Interviewer: The target is a NifU family protein from a Nitrososphaeria archaeon: MNPISLRTGMRLEEAVEKAIEEYNKYRGAVAEAKLLSINGDEVLLEISGTLCHTCGFVDYLEDFVYEMERVTSDYVASLKNYEQVGDNKFTVKYEVKKVKF

The starting nanobody, numbered sequentially along its chain, is: QVQLQESGGGLVQAGGSLRLSCAASGRRFSRYYYGWYRQAPGKEREFVATILSFGRTYYADSVKGRFTISRDNAKNTVYLQMNSLKPEDTAVYYCAAVSPAAFVDIYDAEDMKYWGQGTQVTVSS

Predicted structure:
């Protein structure tokens, strides 16, 4: 997929909401992301679905980082850690950095 | 699990051009971020350019408009096209890579995980 072209100056909350929207378009029951919190440079998501039963589940967790890359040039995210908190559910922490011009 | 090998360095006169290549081996080339860093004698390694998985690029101010980073996922290769070279560009240039799981700051060499051996670029007056 090609990057979605957006203007600089997007707020982090807007970028995160757009990245979650893109994340959820194509992953069906395998993975669905929900925003839990944004606190400073920390973004916390709940990602749930059948991904919890796959050997490649980390790719689904990393995919939020790539959706952020697609929707904004203002922030770069990284996967910080994750914890399985239910049968079909992860709590996932990402760190984001604002790109300075 | 990624091995990087730079090539294309050499001696060039000021105003000239060089293209550096970084051949990457290992799995998942397309999911890594890549960067070029450089180190002049007696100085710390400094950021030059970064390219993300979908091709978004970032540059140090000192090279903007003169250098272009690119990647070719089919050839597992990253490039740095260097135009309008200046004596101040003289350095060893290093290719570096990291996955997004470890990457925090696009400008910080300490966030990069895999490094090549470097290639010397010398720009004479």
């Amino acid at each position: 997929m090609n990057p979605i072209s957006l203007r600089t100056g997007m707020r982090l909350e807007e970028a995160v909401e757009k990245a979650i929207e893109e994340y959820n378009k194509y992953r069906g029951a395998v993975a669905e992301a929900k925003l839990l919190s944004i606190n400073g440079d920390e973004v916390l998501l709940e990602i749930s679905g059948t991904l919890c039963h796959t050997c490649g589940f980390v790719d689904y967790l990393e995919d939020f980082v790539y959706e952020m890359e697609r929707v904004t040039s203002d922030y770069v995210a990284s996967l910080k850690n994750y914890e399985q908190v239910g049968d079909n559910k992860f709590t996932v922490k990402y760190e984001v950095k604002k790109v300075k011009f | 699990q990624v091995q990087l090998q730079e090539s294309g360095g050499g001696l060039v006169q000021a105003g000239g051009s060089l293209r550096l290549s970084c051949a990457a081996s290992g799995r998942r080339f397309s999911r890594y971020y890549y960067g070029w860093y450089r180190q002049a004698p007696g100085k710390e390694r400094e950021f030059v350019a970064t390219i993300l998985s979908f091709g978004r690029t970032y540059y140090a101010d000192s090279v903007k408009g003169r250098f272009t980073i690119s990647r070719d996922n089919a050839k597992n290769t990253v490039y740095l096209q260097m135009n309008s070279l200046k004596p101040e560009d003289t350095a060893v240039y290093y290719c570096a890579a990291v996955s997004p799981a470890a990457f925090v700051d696009i400008y910080d060499a300490e966030d990069m995980k895999y490094w090549g051996q470097g290639t010397q670029v010398t720009v004479s007056s």

Designer: All structures and outcomes here are computed predictions, untested by experiment.

Interviewer: Will R to K at position 31 let the binder engage the target more strongly?

Designer: No, predicted binding is far weaker. In CDR1, R31 forms salt bridges with target E62 and D63 and contacts D59 and Y66. Lysine keeps the charge but yields no reliable pose, suggesting that arginine's branched tip matters.

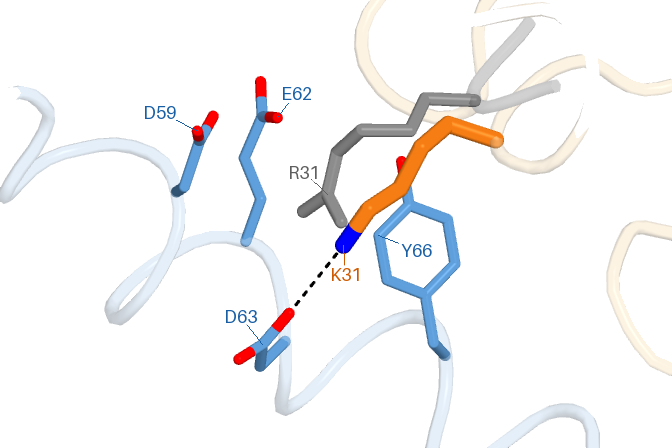
R to K at binder position 31, with the old side chain gray, the new orange, and target D59, E62, D63 and Y66 blue. Here and below, any dashes link polar atoms that lie close in one sampled model; the description keeps to bonds found in a majority of the models.

Interviewer: Does the variant with R to G at position 56 bind less well than the baseline?

Designer: Yes, far less well in the model. This CDR2 arginine hydrogen-bonds to the target backbone at E69 and T72 and rests against S73. Glycine has no side chain to do either, and the binder's placement becomes uncertain.

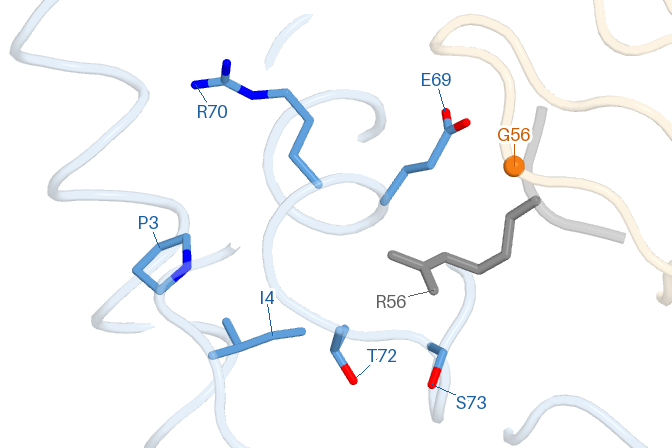
R to G at binder position 56, with target E69, T72 and S73.

Interviewer: R to I at position 31: keep or toss?

Designer: Toss; predicted binding worsens sharply, with no dependable pose. Isoleucine cannot replace arginine's salt bridges to target E62 and D63, though the lysine variant suggests that more than charge is involved.

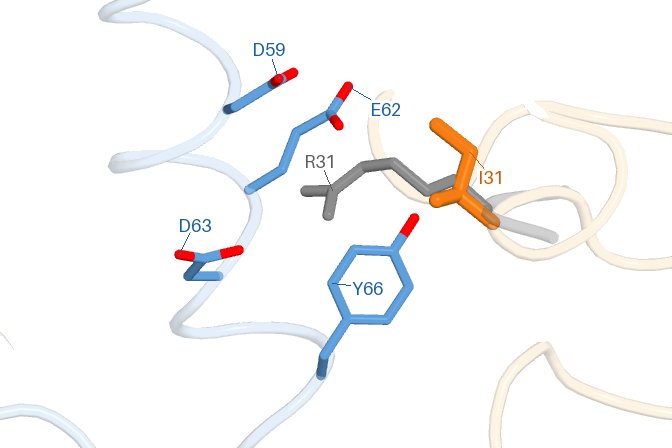
R to I at binder position 31, overlaid on the earlier pose, with target D59, E62, D63 and Y66.

Interviewer: What happens when the binder carries Y to F at position 33?

Designer: Modelled binding deteriorates, and the pose is uncertain. This CDR1 tyrosine only grazes target V65, Y66, E69 and V76, so its contacts don't explain the cost of removing its hydroxyl.

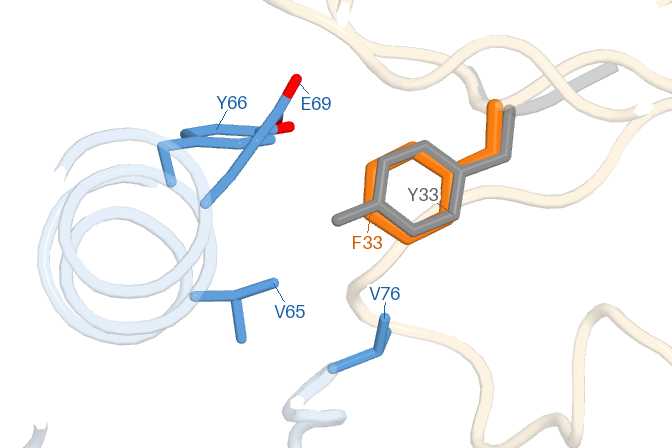
Y to F at binder position 33, with target V65, Y66, E69 and V76.

Interviewer: Does binding survive P to M at position 100 intact?

Designer: Yes, it is predicted to improve, making this the baseline. Methionine, in CDR3, packs against target V65 and Y66 as proline does, while the backbone hydrogen bond with target L79 passes to binder A101. Removing proline's constraint may let the loop settle better, although binder R31 and S53 lose contact with target Y66.

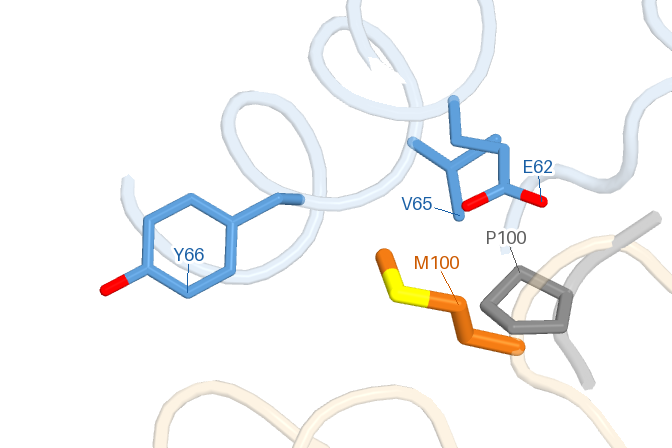
P to M at binder position 100, with target E62, V65 and Y66.

Interviewer: Will R to H at position 56 strengthen binding?

Designer: No, the prediction is weaker. Histidine still bonds to the target backbone at E69, but loses arginine's bonds to R70 and T72, and its own backbone no longer bonds to E69. The ring may fit awkwardly here.

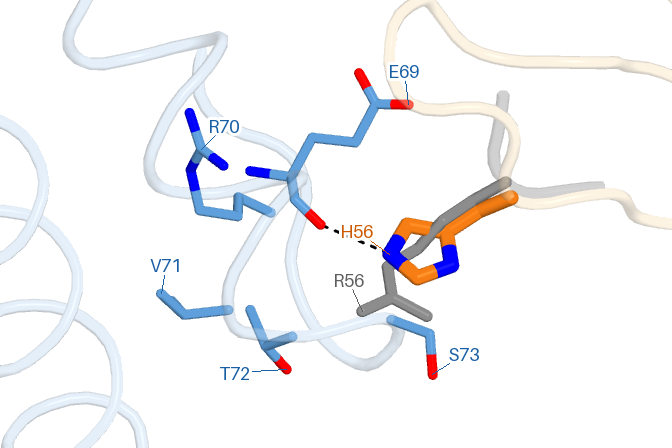
R to H at binder position 56, with target E69, R70, T72 and S73.

Interviewer: Does the variant with Y to F at position 58 bind less well?

Designer: Yes, computed binding weakens. The CDR2 ring still lies against target V99, but its hydrogen bond to the S73 backbone disappears, and binder R56 loses contacts too. The hydroxyl probably helps anchor this loop.

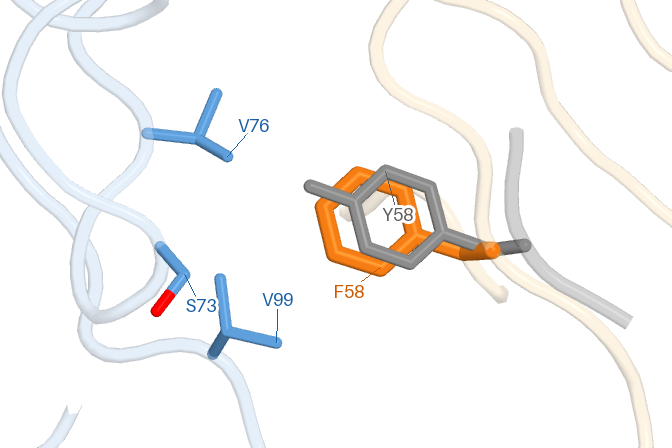
Y to F at binder position 58, with target S73, V76 and V99.

Interviewer: G to E at position 55: keep or toss?

Designer: Toss; predicted binding worsens. The backbone of this CDR2 glycine bonds to target E69, which glutamate merely brushes, and binder R56 loses its corresponding bond. Charge repulsion or reduced backbone freedom could be responsible.

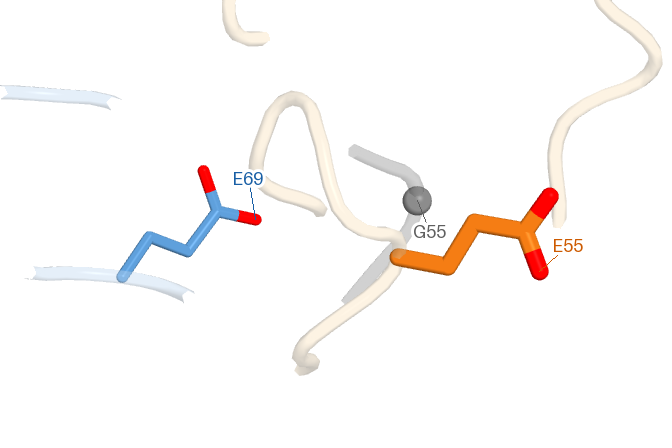
G to E at binder position 55, with target E69.

Interviewer: What happens to binding with Y to E at position 33?

Designer: It is expected to deteriorate greatly, and no trustworthy pose emerges. Tyrosine's light contacts explain little, though an acid may be unwelcome near target E69 and the nonpolar V65 and V76.

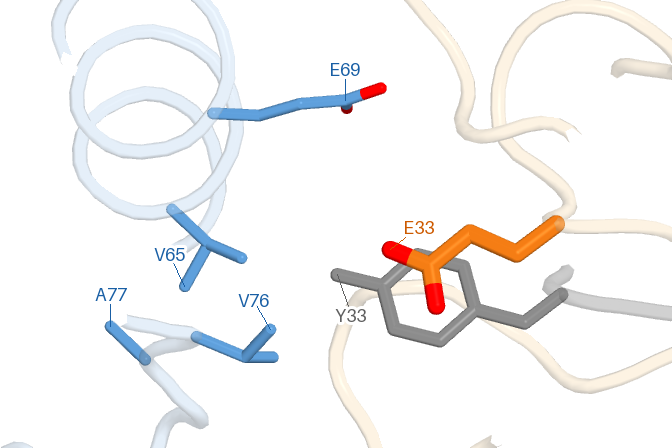
Y to E at binder position 33, with target V65, E69, V76 and A77.

Interviewer: Does binding survive R to N at position 56 intact?

Designer: Yes, modelled binding improves, and N56 joins M100 in the baseline. Asparagine gives up contacts with target R70, T72 and S73 but holds E69 through both side chain and backbone, unlike histidine. Binder F103 also gains packing against target S78. A compact polar group may fit better than a long charged one.

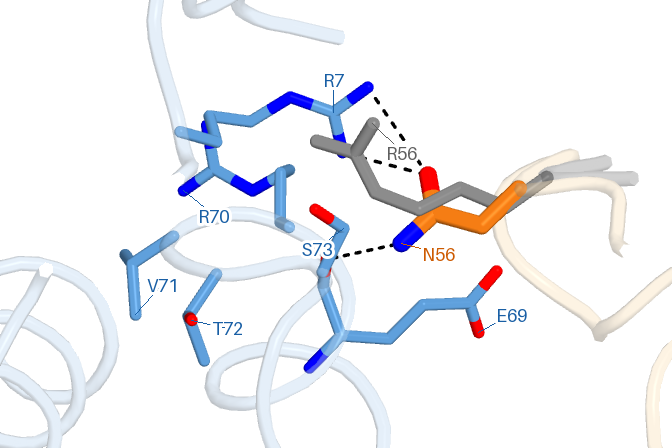
R to N at binder position 56, with target R7, E69, R70, T72 and S73.

Interviewer: Will F to E at position 54 let the binder engage more strongly?

Designer: No, far less strongly by prediction, with no convincing placement. This CDR2 phenylalanine lies against target Y66, E69 and R70. Glutamate probably sacrifices that broad packing while bringing like charges together.

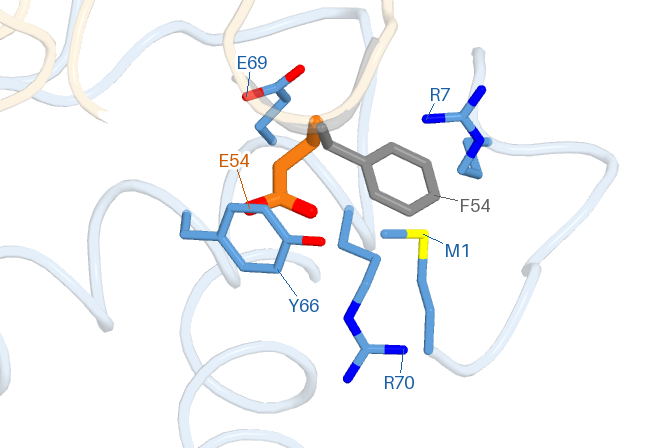
F to E at binder position 54, overlaid on the earlier pose, with target Y66, E69 and R70.

Interviewer: Does the variant with S to R at position 53 bind less well than the baseline?

Designer: Yes, predicted binding falls steeply, and the pose is unresolved. This CDR2 serine bonds to target E69 through its backbone. Arginine's charge looks suitable, but there may be no room for its bulk.

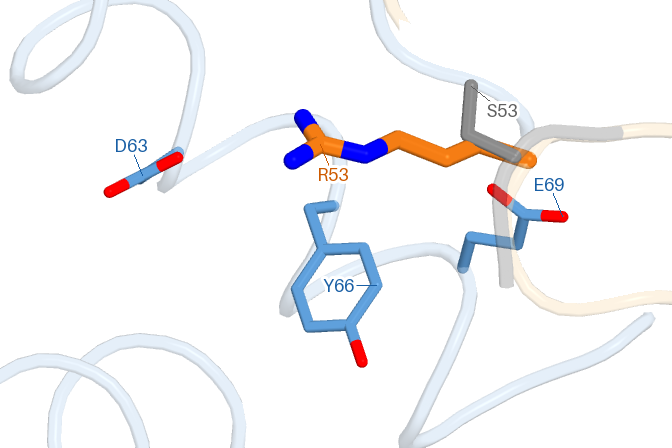
S to R at binder position 53, with target D63, Y66 and E69.

Interviewer: L to R at position 52: keep or toss?

Designer: Either; computed binding is about level, so the baseline retains leucine. Arginine keeps this CDR2 position's packing on target E69 and adds a salt bridge. The pose shifts, with binder R27 and R28 gaining salt bridges while R31 loses target D59 and E62. These changes may cancel out.

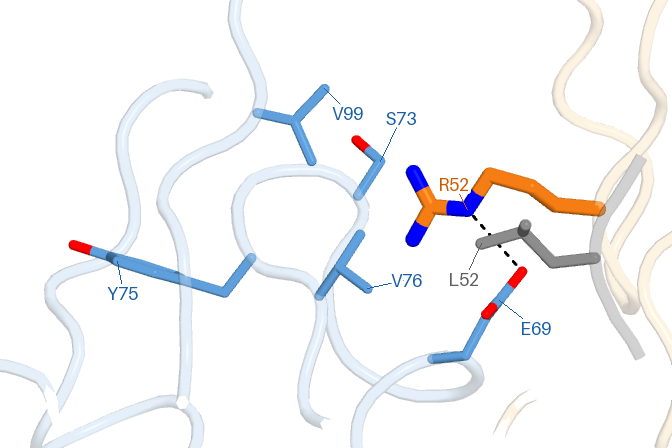
L to R at binder position 52, with target E69, S73 and V76.

Interviewer: What happens when the binder carries D to Y at position 105?

Designer: Predicted binding deteriorates. Both residues pack from CDR3 against target K97, but only aspartate forms a salt bridge. Packing elsewhere is both gained and lost, leaving the missing charge pair as the likeliest cause.

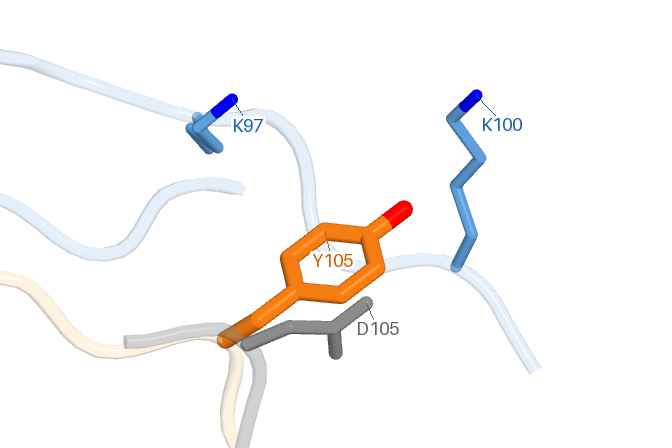
D to Y at binder position 105, with target K97 and K100.

Interviewer: Does binding survive M to H at position 100 intact?

Designer: No, it weakens greatly in the model, which cannot place the binder reliably. Methionine lies against target E62, V65 and Y66. Both it and proline are nonpolar, so histidine's polar ring may suit this patch poorly.

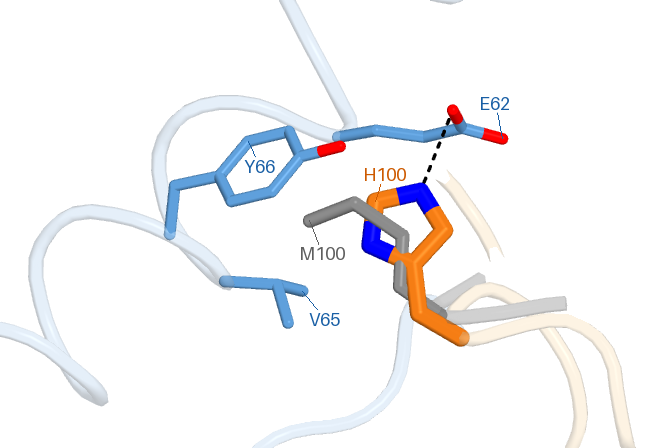
M to H at binder position 100, with target E62, V65 and Y66.

Interviewer: Will A to G at position 101 strengthen binding?

Designer: Yes, the predicted gain is large, and G101 enters the baseline. This CDR3 residue stops packing on target E62 but keeps its backbone bond with L79. Binder Y33 now packs against and hydrogen-bonds to target E69, and binder N56 bonds to the target's T72 backbone. Glycine's flexibility may permit a better overall fit, even though binder R28 loses target E62, and the backbones of binder G55 and N56 release target E69.

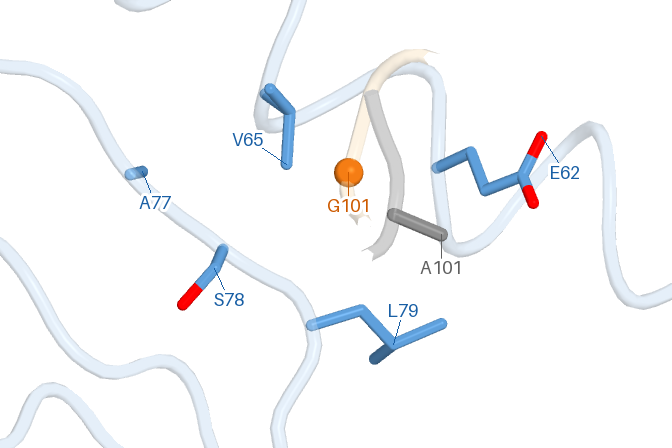
A to G at binder position 101, with target E62, V65 and L79.

Interviewer: Does the variant with S to N at position 53 bind less well?

Designer: Yes, far less well by prediction. Asparagine adds a hydrogen bond to target E69 but loses serine's packing against Y66, and binder N56 loses target T72. As with arginine, a larger side chain may crowd this position.

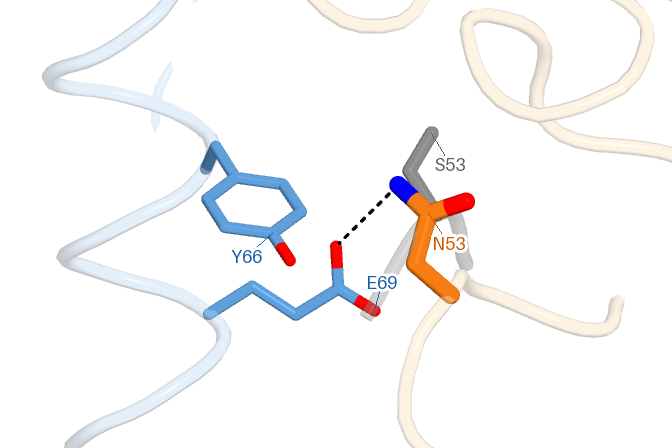
S to N at binder position 53, with target Y66 and E69.

Interviewer: F to L at position 103: keep or toss?

Designer: Either; modelled binding is essentially unchanged, and phenylalanine stays. It only skims target S78 and E95 from CDR3, while leucine brushes V76 and S78. Neither seems to contribute much.

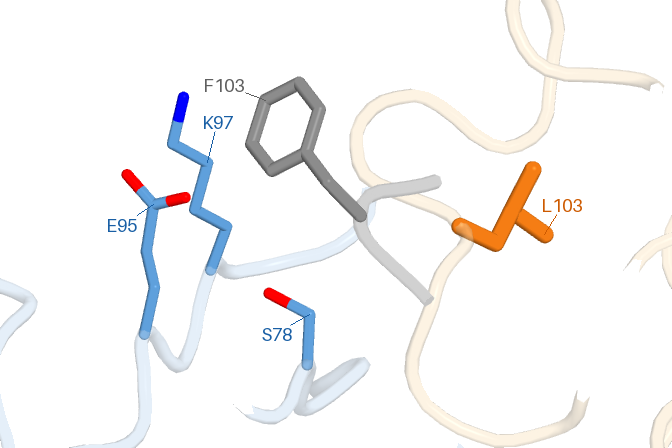
F to L at binder position 103, with target S78, E95 and K97.

Interviewer: Which design comes out best?

Designer: The one combining P to M at position 100, R to N at position 56 and A to G at position 101, predicted to bind far better than the start: QVQLQESGGGLVQAGGSLRLSCAASGRRFSRYYYGWYRQAPGKEREFVATILSFGNTYYADSVKGRFTISRDNAKNTVYLQMNSLKPEDTAVYYCAAVSMGAFVDIYDAEDMKYWGQGTQVTVSS

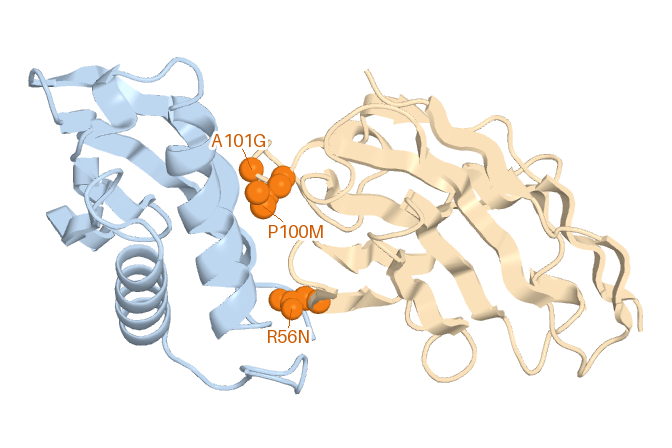
The final complex, with the target pale blue, the binder pale orange and the mutated side chains as orange spheres.

Interviewer: What does this target want from a binder?

Designer: The predictions favor arginine at binder position 31 against the target's acidic D59, E62 and D63, supported by binder R28. Around target E69, they favor tyrosine at 33, a small serine at 53, an aromatic ring at 54, glycine at 55 and a compact asparagine at 56. Position 52 accepts leucine or arginine.

In CDR3, they favor flexible, nonpolar methionine at 100 against target V65 and Y66, glycine at 101 pairing with the target's L79 backbone, and aspartate at 105 near target K97. Binder Y58 and I106 cover target V99, with the tyrosine hydroxyl reaching the target's S73 backbone.

On the binder, they disfavor replacing R31 even with lysine, removing the hydroxyls at 33 or 58, placing acids at 33, 54 or 55, enlarging 53, and using glycine at 56 or histidine at 56 or 100. An added hydrogen bond or salt bridge need not improve predicted binding when other contacts are lost with it.